# A nanobody against toxin CcdB

The target is toxin CcdB from Acetobacteraceae: MARLDVYPMPGKRRAGYVVDVQAELLSKLATRMVVPLIPASDAPPPISELNPIIEIQDVPHVFLTQALASIPVSELRKPICSIDTHHDSITRALDVLFVGF

The starting nanobody, numbered sequentially along its chain, is: QVQLQESGGGLVEAGGSLRLSCLGSGLISSLYFVGWFRQAPGKEREFVASIDPRIDLTNYADSVKGRFTISRDNAKNTVYLQMSSLKPEDTAVYYCAGFSIFEGVVWGQGTQVTVSS

A model of the two together, with the target as the first chain:
Amino acid sequence: MARLDVYPMPGKRRAGYVVDVQAELLSKLATRMVVPLIPASDAPPPISELNPIIEIQDVPHVFLTQALASIPVSELRKPICSIDTHHDSITRALDVLFVGF
Amino acid sequence: QVQLQESGGGLVEAGGSLRLSCLGSGLISSLYFVGWFRQAPGKEREFVASIDPRIDLTNYADSVKGRFTISRDNAKNTVYLQMSSLKPEDTAVYYCAGFSIFEGVVWGQGTQVTVSS
């Protein structure tokens, strides 16, 4: 598992994903910090830089930063893809959440 | 497990008002957002309004701004959509939805709103 890997949403729901946003240095922890990706059609309009839009398999998703959560590593199955190419916008979204700028 | 139940739909004349209610079976305040979507026959579901109960942020579709107001009453575990100045174009099934990371997006069953001229 690597930072910015994308996993299927935990549980039985099939719409959406979670993004691993935890630093590689902290890979020994039993939990990972994740941010949900929700199809844009199922989500409220994105909030400026807090909620970048990321396409997964040609479908726009909202990176719902304010729903950041800790989940057990056992809930993270096989990754679908990596969104490392969105590193800058994701880092910005997390900065908005934690620092405000 | 949060389940959502809509109520308050019905038939109303153009220019009239209705209030929709979304009652949760679990704490609505634990959801990351609660919102309303609608689907008219033969059209795709569209966003109407949402409230983020943690930061008290509301959002509205452009087509309903100034006419609809979303609000919450945490004591009653309910989110409301006050609809005013209704138009025939507002005719749709209205769905309440919310998000929980372990359940994904949770949908109610819908309530029909019909606006006659």

All structures and binding outcomes here are computed predictions, with no experiment behind them.

## Contacts from the three CDRs

The first design mutates the nanobody's CDR2 with Asn59→Leu, and predicted affinity is maintained. Asn59 rests against target Pro45, whereas leucine only grazes target Pro44, so the added hydrophobic surface seems to find little use. The starting nanobody remains the incumbent, the best design so far and the base for the next mutation.

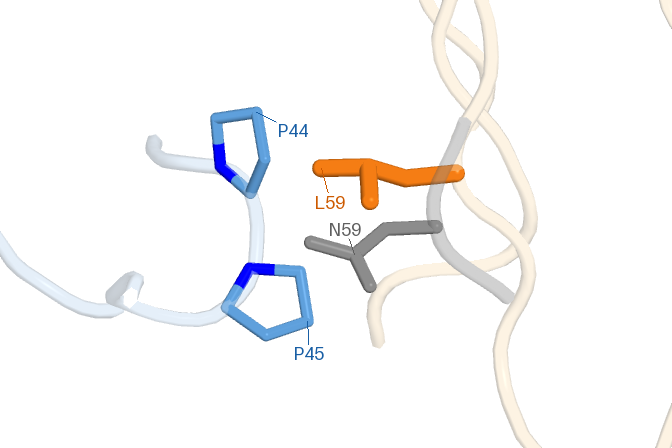
Asn59→Leu beside target Pro44 and Pro45, with the old side chain gray, the new one orange and target residues blue. Dashes in these pictures mark polar contacts in a single prediction; the discussion ignores those that don't recur across predictions.

With Tyr32→His in CDR1, modelled engagement of the target intensifies. Both rings lie against target Ala67, but CDR3 contacts shift: Phe102 gains a backbone hydrogen bond to target Arg14 and leaves target Ile71, while Ile101 leaves target Pro36. The smaller polar ring may let the loops settle more favorably. This design becomes the incumbent.

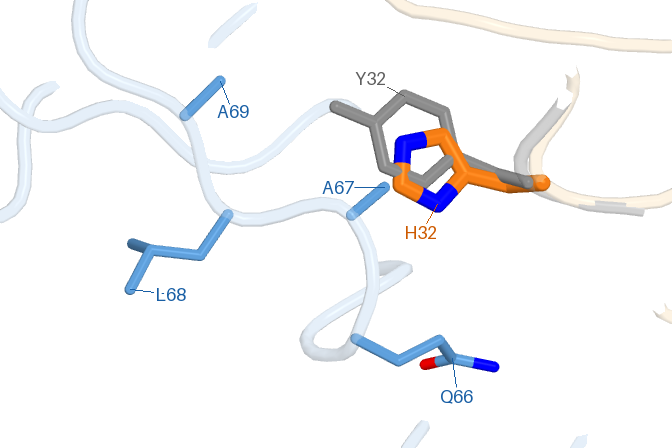
Tyr32→His beside target Gln66, Ala67, Leu68 and Ala69.

In silico, Val105→Thr in CDR3 should leave affinity about the same. Valine contacts target Ile38 and Asp42, while the similarly shaped but more polar threonine just brushes Ile38. That packing appears to contribute little, and Val105 stays.

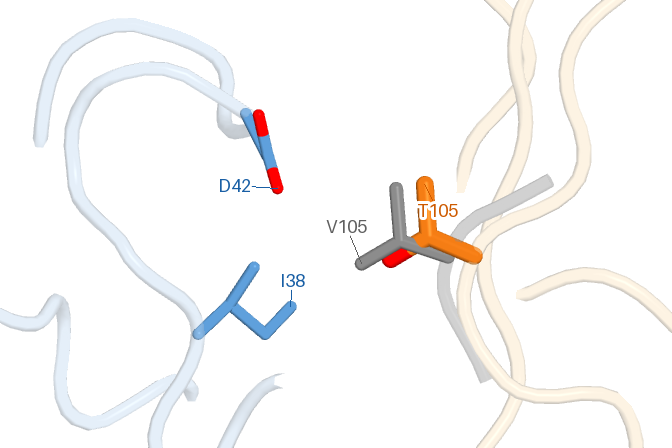
Val105→Thr near target Ile38 and Asp42.

## CDR1 and the middle of CDR3

The next design combines His32→Leu, Phe33→Asn, Phe102→Asn and Gly104→Trp, and its predicted affinity falls sharply. In the incumbent, His32 meets target Ala67, Phe33 covers target Ile38 and Pro44, and Phe102 and Gly104 adjoin target Arg14. The variant cannot be placed reliably on CcdB, so its contacts are unknown, and no single mutation can be blamed from this design alone.

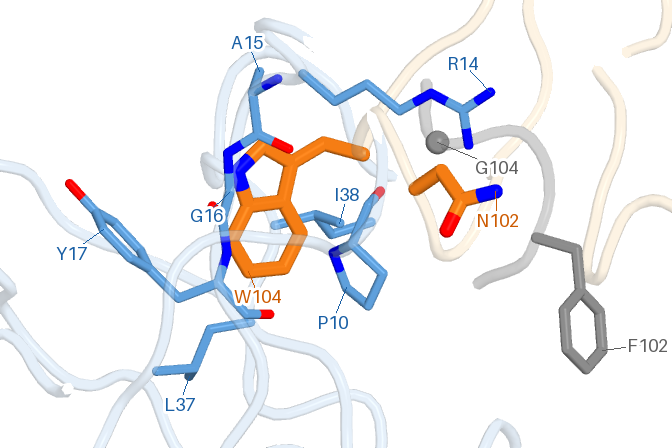
Gly104→Trp and Phe102→Asn, laid onto the incumbent's pose, near target Pro10, Arg14, Ala15 and Ile38.

With His32→Tyr and Val34→Thr, computed engagement wanes greatly. Tyr32 still meets target Ala67, and nanobody residue 34 has no steady target contact in either form. Ile101 regains target Pro36, but hydrogen bonds disappear between the Phe102 backbone and target Arg14, and between framework Arg45 and the backbone of target Ser41. Restoring tyrosine probably undoes the earlier gain, and Thr34 may add a cost within the nanobody's fold.

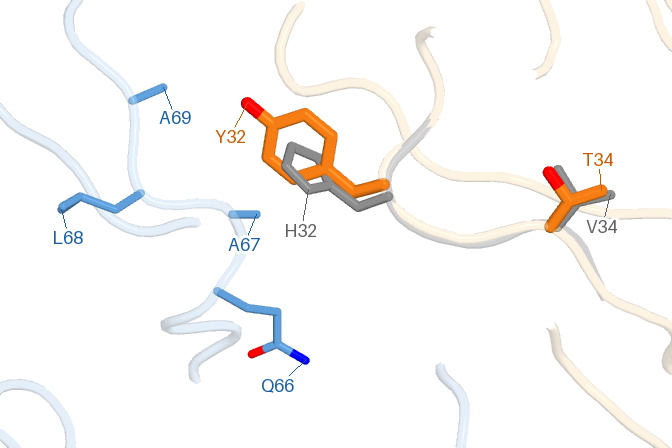
His32→Tyr and Val34→Thr with target Gln66 through Ala69.

In silico, Ile101→Glu with Gly104→Gln should lower affinity severely. Ile101 sits against target Val18 and Ala69, and Gly104 lightly touches target Arg14. No dependable binding geometry emerges for the variant. A charge on that nonpolar patch could be costly, as could losing glycine's flexibility.

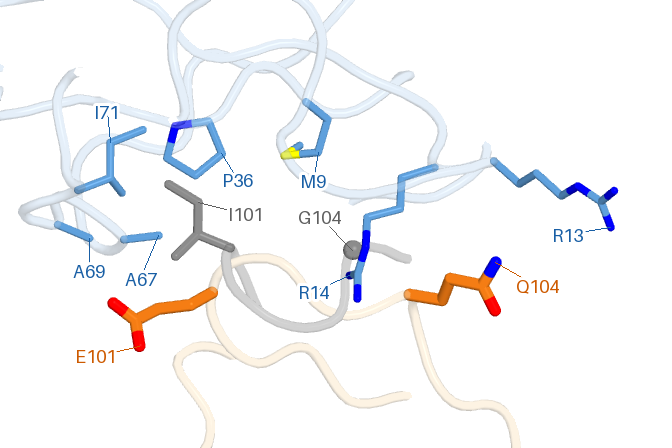
Ile101→Glu and Gly104→Gln near target Arg14, Pro36, Ala69 and Ile71.

The His32→Leu variant's predicted affinity decreases steeply. Histidine's contact with target Ala67 gives way to an uncertain complex. Although leucine looks like a natural partner for alanine, this site may need polarity or a flatter shape. This mutation alone could account for the loss in the earlier design containing it.

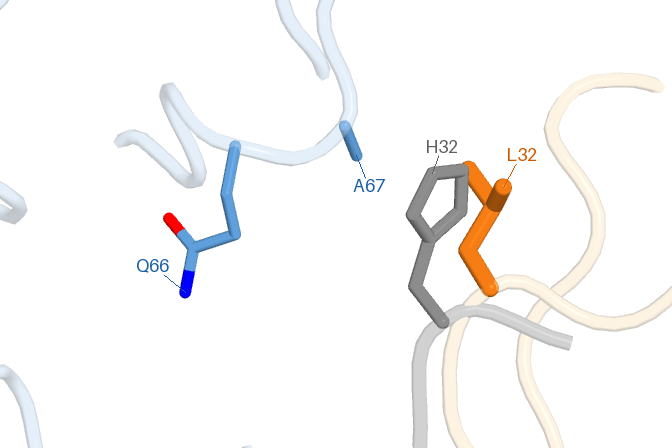
His32→Leu beside target Gln66 and Ala67.

## Along CDR3

With Val105→Ile, modelled engagement persists essentially unchanged. Isoleucine keeps valine's contacts with target Ile38 and Asp42, while framework Arg45 loses its hydrogen bond to the backbone of target Ser41. The extra carbon brings no net benefit, so valine is retained.

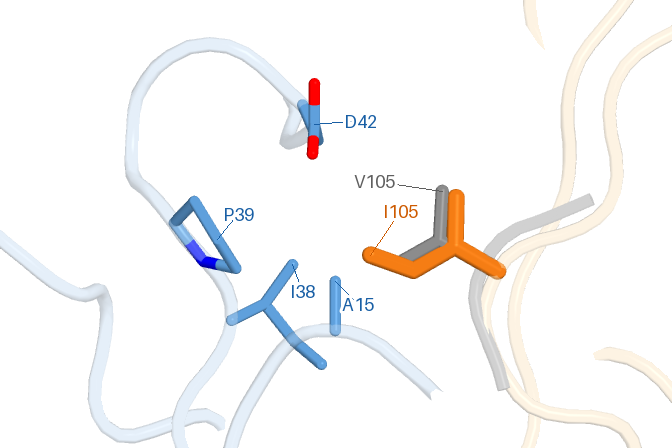
Val105→Ile near target Ala15, Ile38, Pro39 and Asp42.

Phe102→Asp with Gly104→Trp is expected to lower affinity greatly. The incumbent reaches target Arg14 through the Phe102 backbone and, faintly, Gly104. Aspartate might in principle pair with that arginine, but the variant yields no trustworthy arrangement. Tryptophan may crowd the loop, though its effect is not isolated.

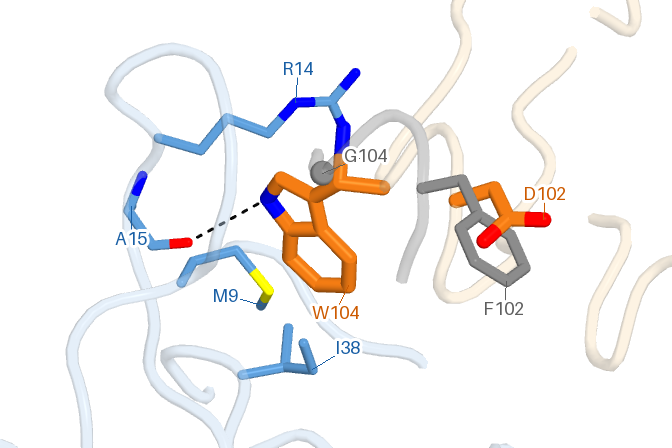
Gly104→Trp and Phe102→Asp near target Met9, Arg14, Ala15 and Ile38.

The Phe99→Asn variant's predicted affinity drops far below the incumbent's. Phe99 nestles among target Met9, Pro36, Ile38 and Leu64, and with asparagine the nanobody has no well-defined placement. A small polar amide is presumably a poor substitute for a ring covering this hydrophobic patch.

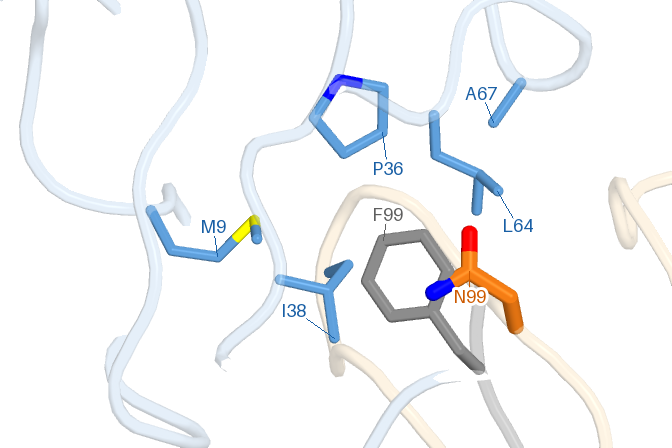
Phe99→Asn among target Met9, Pro36, Ile38, Leu64 and Ala67.

With Phe99→Ile and Gly104→Leu, computed engagement weakens drastically. The mutations replace the ring on that same patch and the glycine near target Arg14, and the new contacts cannot be established. Both new residues are hydrophobic, which suggests a problem of shape at one or both sites.

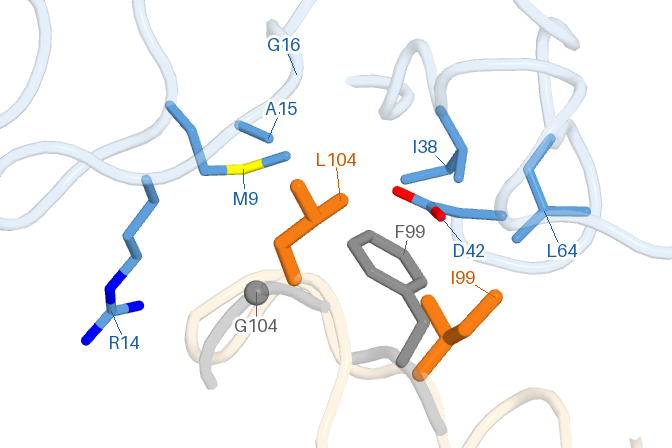
Phe99→Ile and Gly104→Leu near target Met9, Arg14, Ile38 and Leu64.

## CDR2 and CDR3

In silico, Asp56→Gly with Glu103→Asp should raise affinity, and both mutations enter the incumbent. CDR2 residue 56 makes no lasting target contact before or after. Glu103 has a backbone hydrogen bond to target Arg14, whereas Asp103 only skims that residue. These contacts do not explain the gain, and neither mutation can take sole credit.

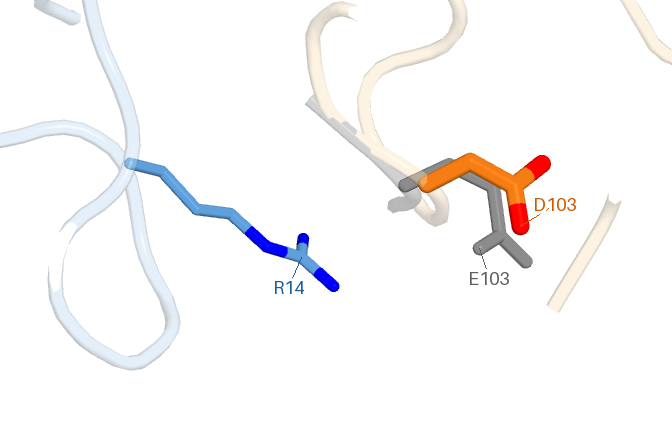
Glu103→Asp beside target Arg14.

For Ser50→Ile with Ile101→Trp, predicted affinity decreases sharply. Ser50 lies against target Pro44, and Ile101 against target Val18 and Ala69. Both replacements are bulkier and may overfill their sites, although the variant's position is too uncertain to show this.

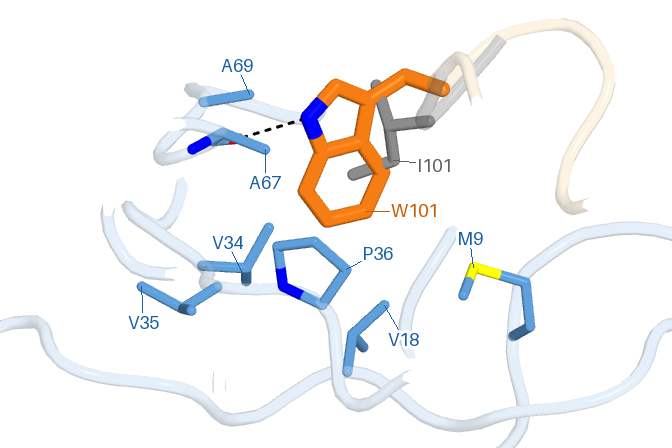
Ile101→Trp near target Val18, Val34, Pro36 and Ala69.

With Phe99→Ile alone, modelled engagement wanes severely. The ring's contacts with target Met9, Pro36, Ile38 and Leu64 give way to no credible binding mode, even with Gly104 intact. Hydrophobicity seems insufficient here, perhaps because a short branched chain cannot span what a flat ring covers.

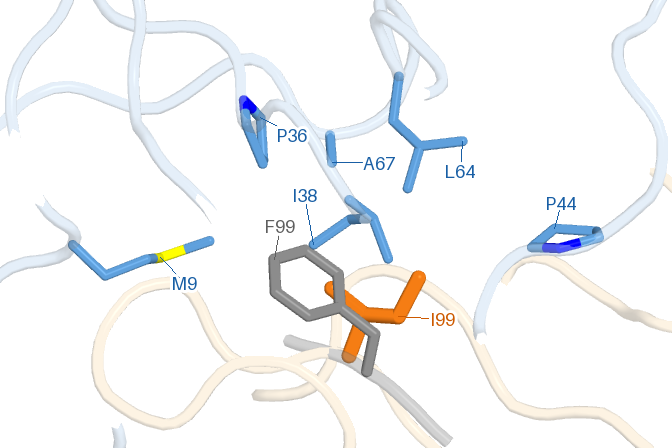
Phe99→Ile among target Met9, Pro36, Ile38 and Leu64.

In silico, Phe102→Trp with Val105→Asn should lower affinity. Trp102 leans on target Ile71 in place of the backbone hydrogen bond to target Arg14. Val105 rests on target Asp42, whereas Asn105 makes only glancing contact with target Ile38, Pro39 and Asp42. The new packing apparently fails to repay what is lost.

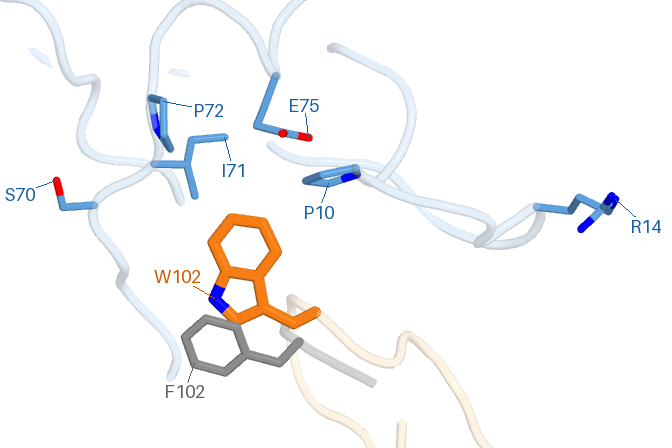
Phe102→Trp near target Pro10, Arg14, Ile71 and Pro72.

Combining Asn59→Arg, Ile101→Val, Asp103→Gln and Val105→Asp greatly decreases predicted affinity. Asn59 and Asp103 only graze target Pro45 and Arg14, respectively, while Ile101 contacts target Val18 and Ala69, and Val105 contacts target Asp42. The new interface is unresolved. Repulsion between Asp105 and target Asp42 is plausible, as is poorer filling by Val101, but neither is isolated.

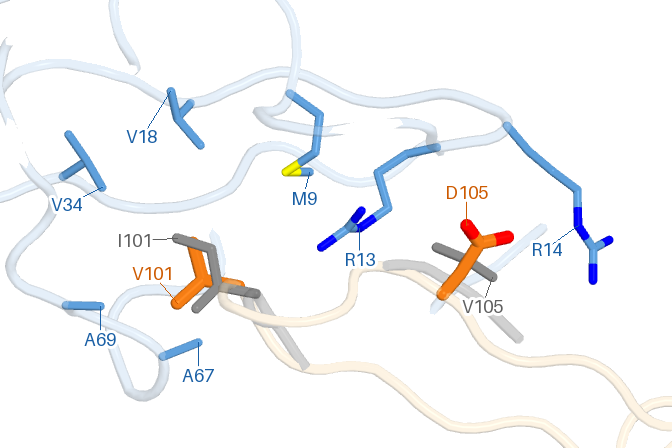
Ile101→Val and Val105→Asp with target Arg14, Val18, Val34 and Ala69.

## CDR1 and CDR3 around target Leu64

With Leu31→Phe, His32→Asn, Phe33→Tyr and Phe102→Met, computed engagement intensifies, and all four are carried forward. Phe33 contacts target Pro44; Tyr33 keeps that contact, adds target Ala43 and Leu64, and hydrogen bonds to the backbone of target Asp42. Asn32 still meets target Ala67, Met102 preserves the backbone bond to target Arg14, and residue 31 still lacks a steady target contact. Tyrosine's added hydroxyl is an attractive explanation, but the gain belongs to the set.

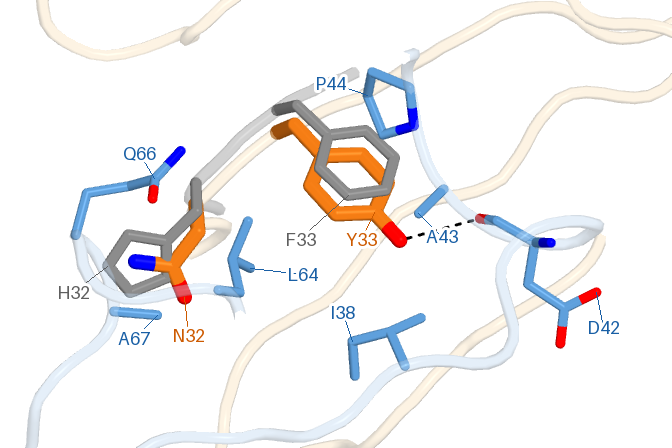
Phe33→Tyr and His32→Asn near target Asp42, Ala43, Pro44, Leu64 and Ala67.

In silico, Phe99→Trp should lower affinity greatly. Tryptophan retains target Met9, Pro36, Ile38 and Leu64 and even reaches target Ala67, but Tyr33 loses target Ala43 and Val105 loses target Ile38. The larger ring may wedge the surfaces apart, gaining contact locally at its neighbors' expense.

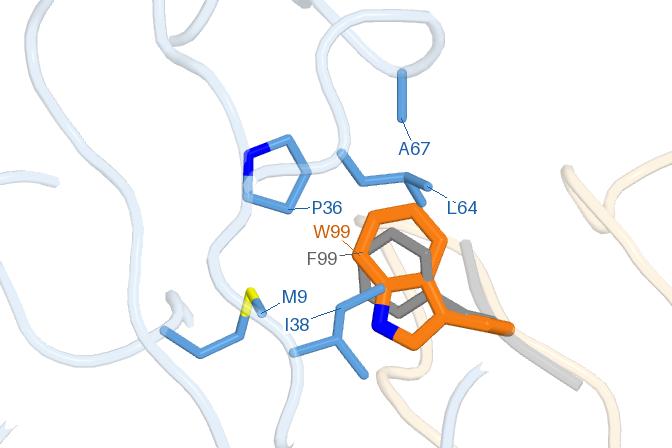
Phe99→Trp among target Met9, Pro36, Ile38, Leu64 and Ala67.

## The whole interface

The best design carries Leu31→Phe, Tyr32→Asn, Phe33→Tyr, Asp56→Gly, Phe102→Met and Glu103→Asp. It is predicted to bind far better than the starting nanobody, through a confidently modelled interface.

Its sequence is: QVQLQESGGGLVEAGGSLRLSCLGSGLISSFNYVGWFRQAPGKEREFVASIDPRIGLTNYADSVKGRFTISRDNAKNTVYLQMSSLKPEDTAVYYCAGFSIMDGVVWGQGTQVTVSS

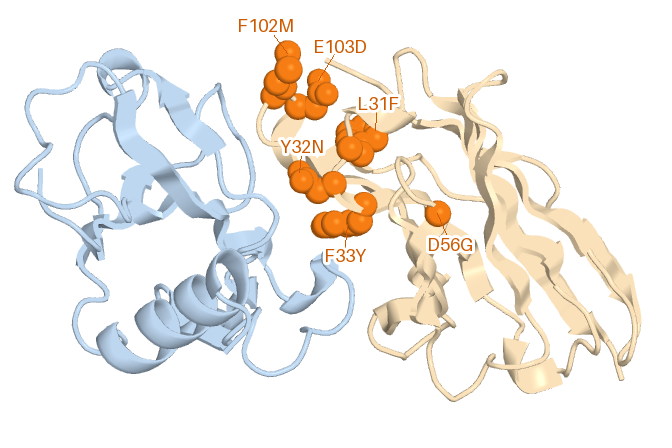
The final complex, with the target pale blue, the nanobody pale orange and side chains that differ from the start as orange spheres.

Most clearly, the predictions favor phenylalanine at nanobody position 99, on target Met9, Pro36, Ile38 and Leu64. They also favor a compact polar residue at 32, histidine or asparagine, beside target Ala67. The best design has tyrosine at 33, bonding to the backbone of target Asp42, and isoleucine at 101, against target Ala69. At 102, both phenylalanine and methionine support the backbone bond to target Arg14, while 105 accepts valine, isoleucine or threonine.

The framework, never mutated here, holds the target stretch from Ser41 to Pro45. Nanobody Arg45 forms a salt bridge with target Asp42, and nanobody Phe37, Phe47 and Trp107 supply aromatic packing.

The predictions argue against asparagine, isoleucine or tryptophan at nanobody position 99, and against leucine or a return to tyrosine at 32. More tentatively, since the evidence comes only from combined mutations, they favor keeping Ser50, Ile101 and Gly104 and avoiding a negative charge at 105.